The surface to be bound on this archaeal putative snRNP Sm-like protein poses a problem of mixed chemistry. Greasy side chains on its strands lie beside polar and charged groups on a helix and neighboring loops, so an antibody must cover the former without leaving the latter short of hydrogen-bond partners.

Target sequence: MTTQKPLDVLHNALGSPVIVSIKGGIEYRGKLTGYDMHMNLVMQNADEVKDGKAERRLGMVIIRGDSVVSISP

Starting antibody Fv: VH: EVQLVESGGGLVQPGGSLRLSCAASGFTFSRYFITWVRQAPGKGLEWIGYIYGNSDIIYYASWAKSRSTISRDTSKNTVYLQMGSLRAEDMAVYYCARALEILSMKLDAWGQGTTVTVSS VL: AIRMTQSPSSFSASTGDRVTITCQASESQLDYVSWYQQKPGKAPKLLIYYTDSLESGVPSRFSGSGSGTDFTLTISSLQPEDFATYYCAQLYVLTEIIAVFGGGTKVEIK

Folding the sequences together gives this model.
Amino acid sequence: MTTQKPLDVLHNALGSPVIVSIKGGIEYRGKLTGYDMHMNLVMQNADEVKDGKAERRLGMVIIRGDSVVSISP
Amino acid sequence: EVQLVESGGGLVQPGGSLRLSCAASGFTFSRYFITWVRQAPGKGLEWIGYIYGNSDIIYYASWAKSRSTISRDTSKNTVYLQMGSLRAEDMAVYYCARALEILSMKLDAWGQGTTVTVSS
Amino acid sequence: AIRMTQSPSSFSASTGDRVTITCQASESQLDYVSWYQQKPGKAPKLLIYYTDSLESGVPSRFSGSGSGTDFTLTISSLQPEDFATYYCAQLYVLTEIIAVFGGGTKVEIK
């Protein structure tokens, strides 16, 4: 059985810091703690960054997959 | 064969504590979340918490947080549940189950359960 | 409080009947409902995940559907081995993780 790469990349990143870029020029930087097959993401201790500036720190955030532009482990 | 085996149940006194084990085999433990779920006699299923096999991603139900600890020993492919300040409502069958990811509640393998009885 | 309300709580049906069990969520978020079958003295068994995906090895007479807050499990032609209690489940990500099961639906076969 051939394993598909995108979900394995997310799985291997669980527990690690990631950068998630979403539509609208916003980034979240924090620990990836959950995902699903639609690329909905859960992060802990996420910094919300807009235009290179930290806007706020979130204890936990869910990011809907349809908003995700890129994920950088 | 994928297998989860709970142990450590038995009779406990009110105010006492329990320590349950969930021994996993037949799959790569470090790639899965393990969850604890309990069921009181004649009642439904109640989630207690999740733990990831490979790192300290741990989540608790709000009611369990103040008196429960979920931990793992990766060398033994085993997850533990410790719970203190036991009451009559903690009498239940305690199950462990696995999930590759937490969001879908896809708990595709379950143990047989271990029974905790709280004496009056 | 996040809640999954199942209905009916119990009912009787005949072999061959089409059976529908509903699960109503107090809030919508991911709309990923899983369904479990539990027979007396046994652990729950996964039937459906992601609302409508059939777990491997589960007979095709089981199906799931729904969106938003309303979800259903359907058994297209009830068999004697389908006597069991059925639970829905969903997880929410708010300020904390909330995983919740419905209260259960007991299916009795005449």

Binder residues carry H: for the heavy chain or L: for the light chain, numbered sequentially along each; target residues have no prefix. Each variant was compared with the baseline, the best design up to that point. All structures and effects on binding came from computation, with no experiment behind them.

## Variant 1: H:Y52→T

H:Y52→T was classed as strongly reducing predicted affinity. The CDR-H2 tyrosine had hydrogen-bonded to H11 on the target helix and packed against L14. Threonine keeps a hydroxyl but has neither the ring nor the reach, so it probably could do neither job, although the variant gave no reliable structure in which to check.

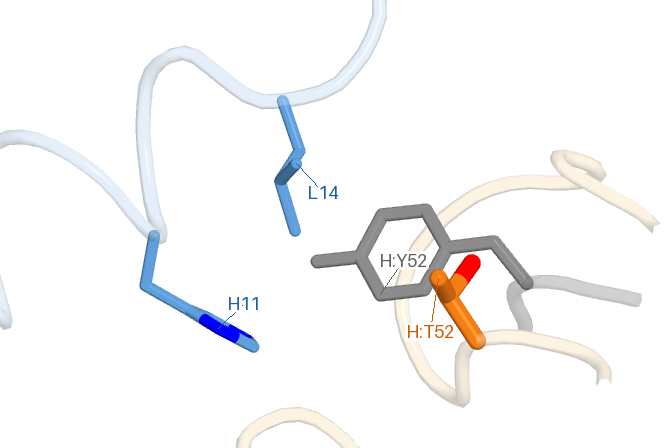
H:Y52→T beside H11 and L14, with the old side chain gray, the new one orange and target residues blue. Dashes in these pictures mark polar contacts in a single prediction; some don't hold up in repeat predictions, and the text doesn't count them.

## Variant 2: H:I57→L

Given H:I57→L, the binder was expected to bind less well. In CDR-H2, isoleucine had lain against L14, G15 and T33; leucine kept the last two but traded L14 for K31. Moving the branch one carbon outward apparently spoiled the fit, even at equal size.

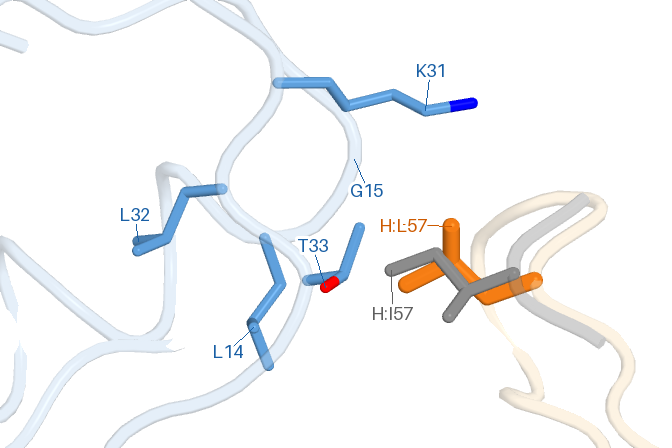
H:I57→L among L14, G15, K31, L32 and T33.

## Variant 3: L:Y50→W

Introducing L:Y50→W loosened predicted binding. This CDR-L2 tyrosine had packed on D36 and M37 and hydrogen-bonded to the M37 backbone. Tryptophan retained only the M37 packing, suggesting that a larger ring was no substitute for a well-placed hydroxyl.

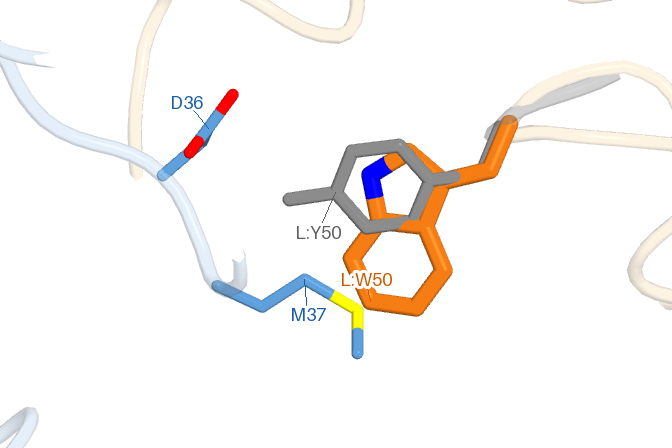
L:Y50→W next to D36 and M37.

## Variant 4: H:I57→H

The H:I57→H variant showed much weaker modelled binding than the baseline. Its placement on the target was too uncertain to yield contacts. A flat, polar imidazole plausibly suited the patch at L14, G15 and T33 poorly compared with isoleucine's hydrocarbon.

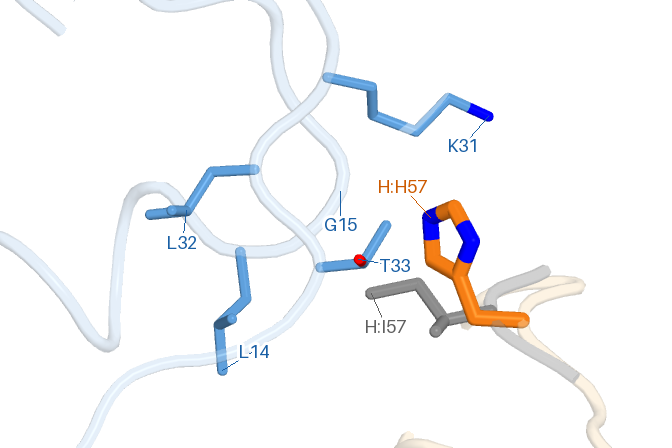
H:I57→H with L14, G15, K31, L32 and T33.

## Variant 5: L:L30→K

L:L30→K counted as affinity-reducing in the prediction. Both leucine and lysine packed on I62 from CDR-L1, so the contacts did not explain the loss. One possibility is that a positive charge was unwelcome beside hydrophobic I62 and the nearby R64.

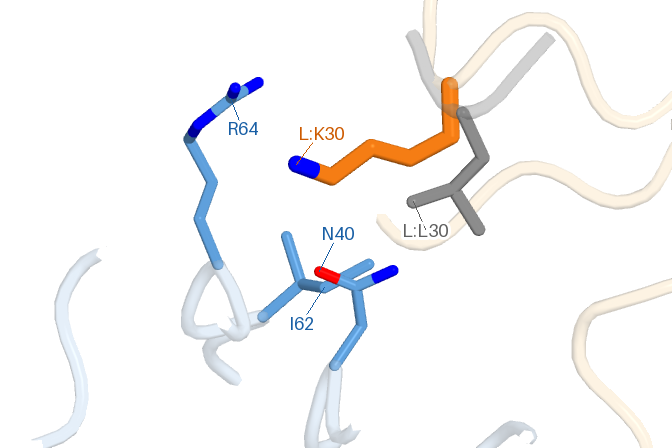
L:L30→K near N40, I62 and R64.

## Variant 6: H:I57→V

With H:I57→V, the binder was predicted to bind far worse. Valine, one carbon shorter, held only T33 and let go of L14 and G15. Elsewhere, H:D56 gained a backbone hydrogen bond with K31, while L:Y50 lost its packing on D36. Taken with leucine and histidine, this suggested that the position needed isoleucine's particular combination of length, branching and nonpolar character.

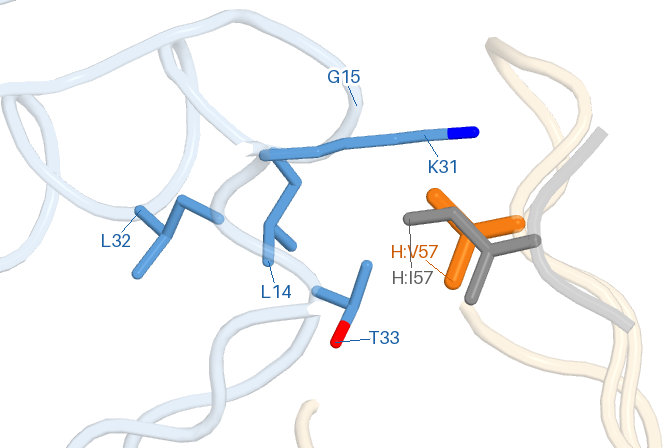
H:I57→V facing L14, G15, K31, L32 and T33.

## Variant 7: L:L30→I

Introducing L:L30→I tightened predicted binding, and this variant became the baseline. Isoleucine packed on I62, as leucine had. Elsewhere, H:Y59 gained packing on T33 and L:Y32 lost its hydrogen bond to H38, an exchange that did not obviously explain the gain. Alongside the lysine result, it suggested that I62 favored a nonpolar partner, with branching near the backbone perhaps giving the better fit.

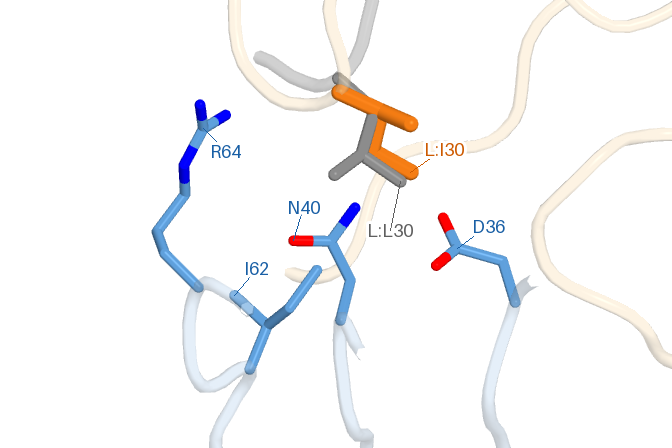
L:L30→I with D36, N40, I62 and R64.

## Variant 8: H:L103→F

The H:L103→F variant fell far below the new baseline in predicted binding. The CDR-H3 leucine had nestled against Y35, D36, N40 and V42. Phenylalanine kept all four and reached L41 and I62 too, but H:Y59 lost its packing on T33 and M60, and L:Y50 its packing on D36. The larger ring may have wedged the partners apart, gaining contact locally at the expense of the wider interface.

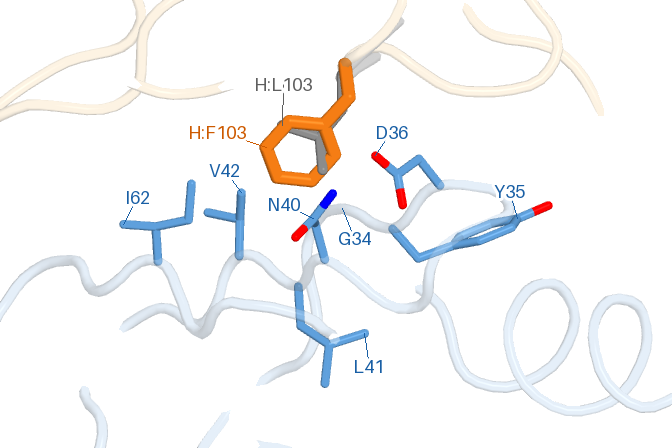
H:L103→F amid G34, Y35, D36, N40, L41, V42 and I62.

## Variant 9: H:L100→S

H:L100→S was classed as sharply lowering computed affinity. Leucine in CDR-H3 had packed on H11, whereas serine made no persistent contact with the target. Packing of H:Y59 on T33 and of L:Y50 on H38 also disappeared. A histidine ring offers a face for nonpolar packing, and serine was probably too small and polar to cover it.

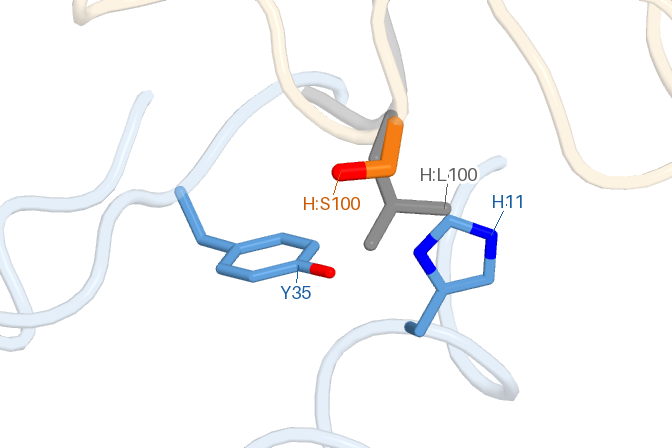
H:L100→S near H11 and Y35.

## Variant 10: H:Y59→L

Given H:Y59→L, the binder was expected to bind better, and the substitution joined L:L30→I in the baseline. The CDR-H2 tyrosine had hydrogen-bonded to T33 and packed on T33 and M60; leucine only grazed T33, Q44 and M60. These thinner contacts did not account for the improvement, though removing a bulky ring might have let neighboring residues settle more comfortably.

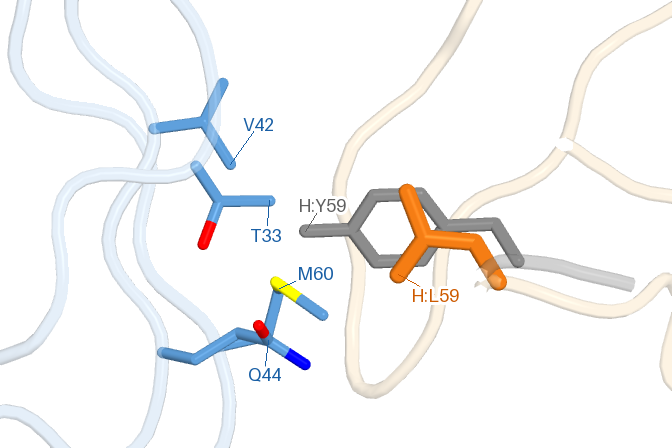
H:Y59→L beside T33, V42, Q44 and M60.

## Variant 11: L:Y50→L

Introducing L:Y50→L gave looser modelled binding. In this baseline, tyrosine packed on D36, M37 and H38 and still hydrogen-bonded to the M37 backbone. Leucine, like tryptophan earlier, kept only the M37 packing. That both a smaller and a larger replacement lost ground pointed to the value of tyrosine's shape and hydroxyl.

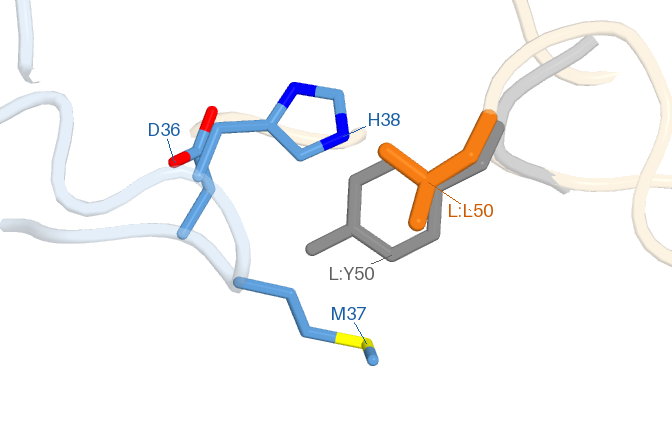
L:Y50→L alongside D36, M37 and H38.

## Variant 12: L:L94→I

The L:L94→I variant was about level with the baseline in predicted binding and was not carried forward. Either side chain merely brushed M60 from CDR-L3, so changing the branching presumably mattered little at the rim of the interface.

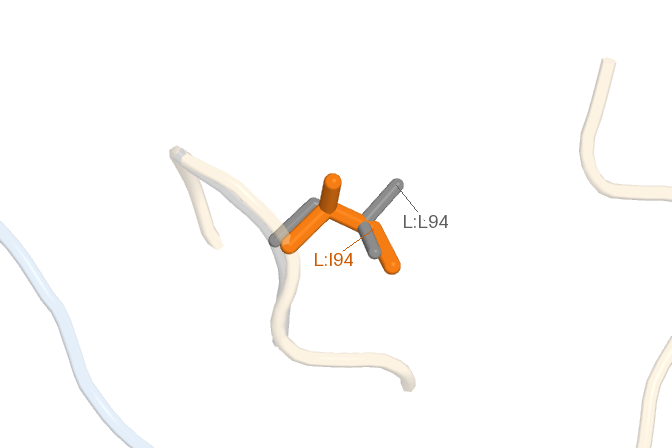
L:L94→I, with no target residue close enough to be drawn.

## Variant 13: H:R31→Q

H:R31→Q was classed as greatly reducing predicted affinity. The CDR-H1 arginine had packed on H11, made a backbone hydrogen bond with it and hydrogen-bonded to N12. Its salt bridge to D8 in the starting design was absent from this baseline. Shorter, uncharged glutamine may have been unable to span the helix in the same way, but no trustworthy complex emerged to show this.

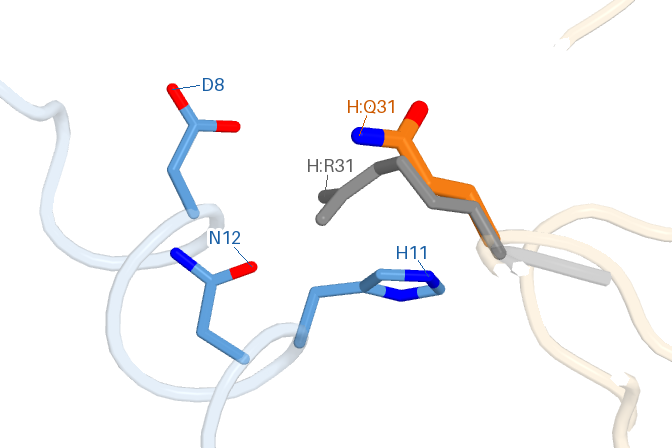
H:R31→Q opposite D8, H11 and N12.

## Variant 14: H:D56→Y

With H:D56→Y, the binder was expected to bind much less well. In this baseline the CDR-H2 aspartate formed a salt bridge with K31, which tyrosine scarcely reached. Losing the charge pair was the likely cost, and the neutral ring offered little in return.

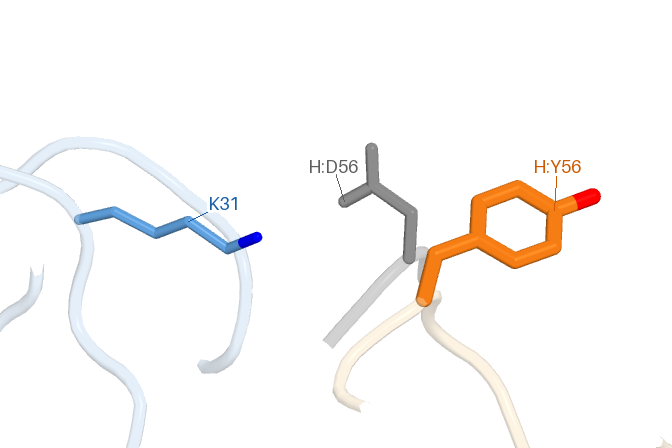
H:D56→Y near K31.

## Variant 15: L:V93→F

Introducing L:V93→F loosened predicted binding greatly. Valine in CDR-L3 had packed on V42, M60 and I62. Phenylalanine touched the same three, and H:L103 gained packing on G34, so no lost contact explained the result. Crowding was a plausible cause, since a patch already fitted by valine may have had little room for a ring.

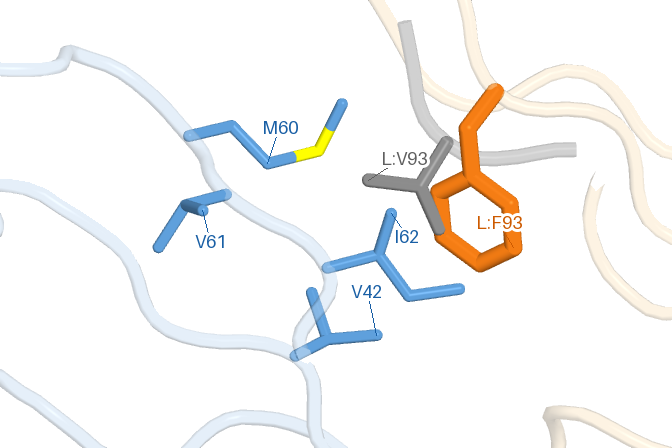
L:V93→F against V42, M60, V61 and I62.

## What this target wants

The best design carried H:Y59→L + L:L30→I. Its predicted binding was far better than that of the starting design, and its interface was modelled with confidence.

Final Fv: VH: EVQLVESGGGLVQPGGSLRLSCAASGFTFSRYFITWVRQAPGKGLEWIGYIYGNSDIILYASWAKSRSTISRDTSKNTVYLQMGSLRAEDMAVYYCARALEILSMKLDAWGQGTTVTVSS VL: AIRMTQSPSSFSASTGDRVTITCQASESQIDYVSWYQQKPGKAPKLLIYYTDSLESGVPSRFSGSGSGTDFTLTISSLQPEDFATYYCAQLYVLTEIIAVFGGGTKVEIK

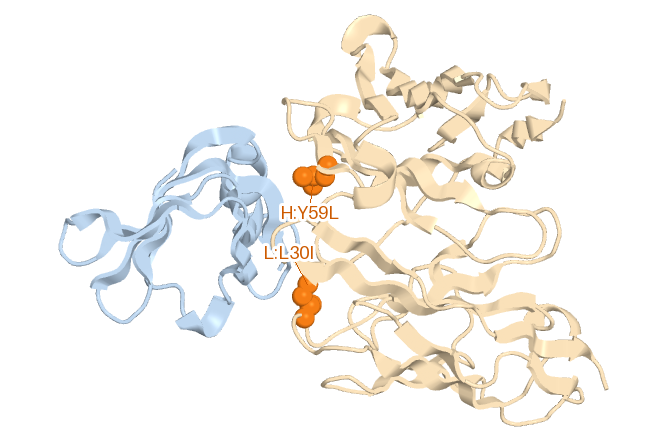
The whole final complex, with the target pale blue, the binder pale orange and the side chains that differ from the start as orange spheres.

On the target's strands, the predictions favored closely fitted aliphatic side chains: isoleucine at H:57 over G15 and T33, isoleucine at L:30 against I62, valine at L:93 on V42, M60 and I62, and leucine at H:103 across Y35, D36, N40, V42 and I62. Leucine was preferred to tyrosine at H:59, despite touching less, while L:94 accepted either leucine or isoleucine.

Around the helix and loops, they favored side chains with enough reach to pack and, often, to hydrogen-bond: H:R31, H:Y52 and H:L100 around H11, and L:Y50 at the M37 backbone. They also favored a negative charge at H:56 facing K31. H:F33, H:E101, L:Q29, L:Y32 and L:I97 made contacts too, but were never varied.

The changes to avoid, according to the predictions, were phenylalanine at H:103 or L:93, lysine at L:30, departures from isoleucine at H:57, shorter side chains around H11, and loss of the L:Y50 hydroxyl or the H:D56 charge. Additional contacts alone did not mean better predicted binding; how well each side chain fitted appeared to matter more.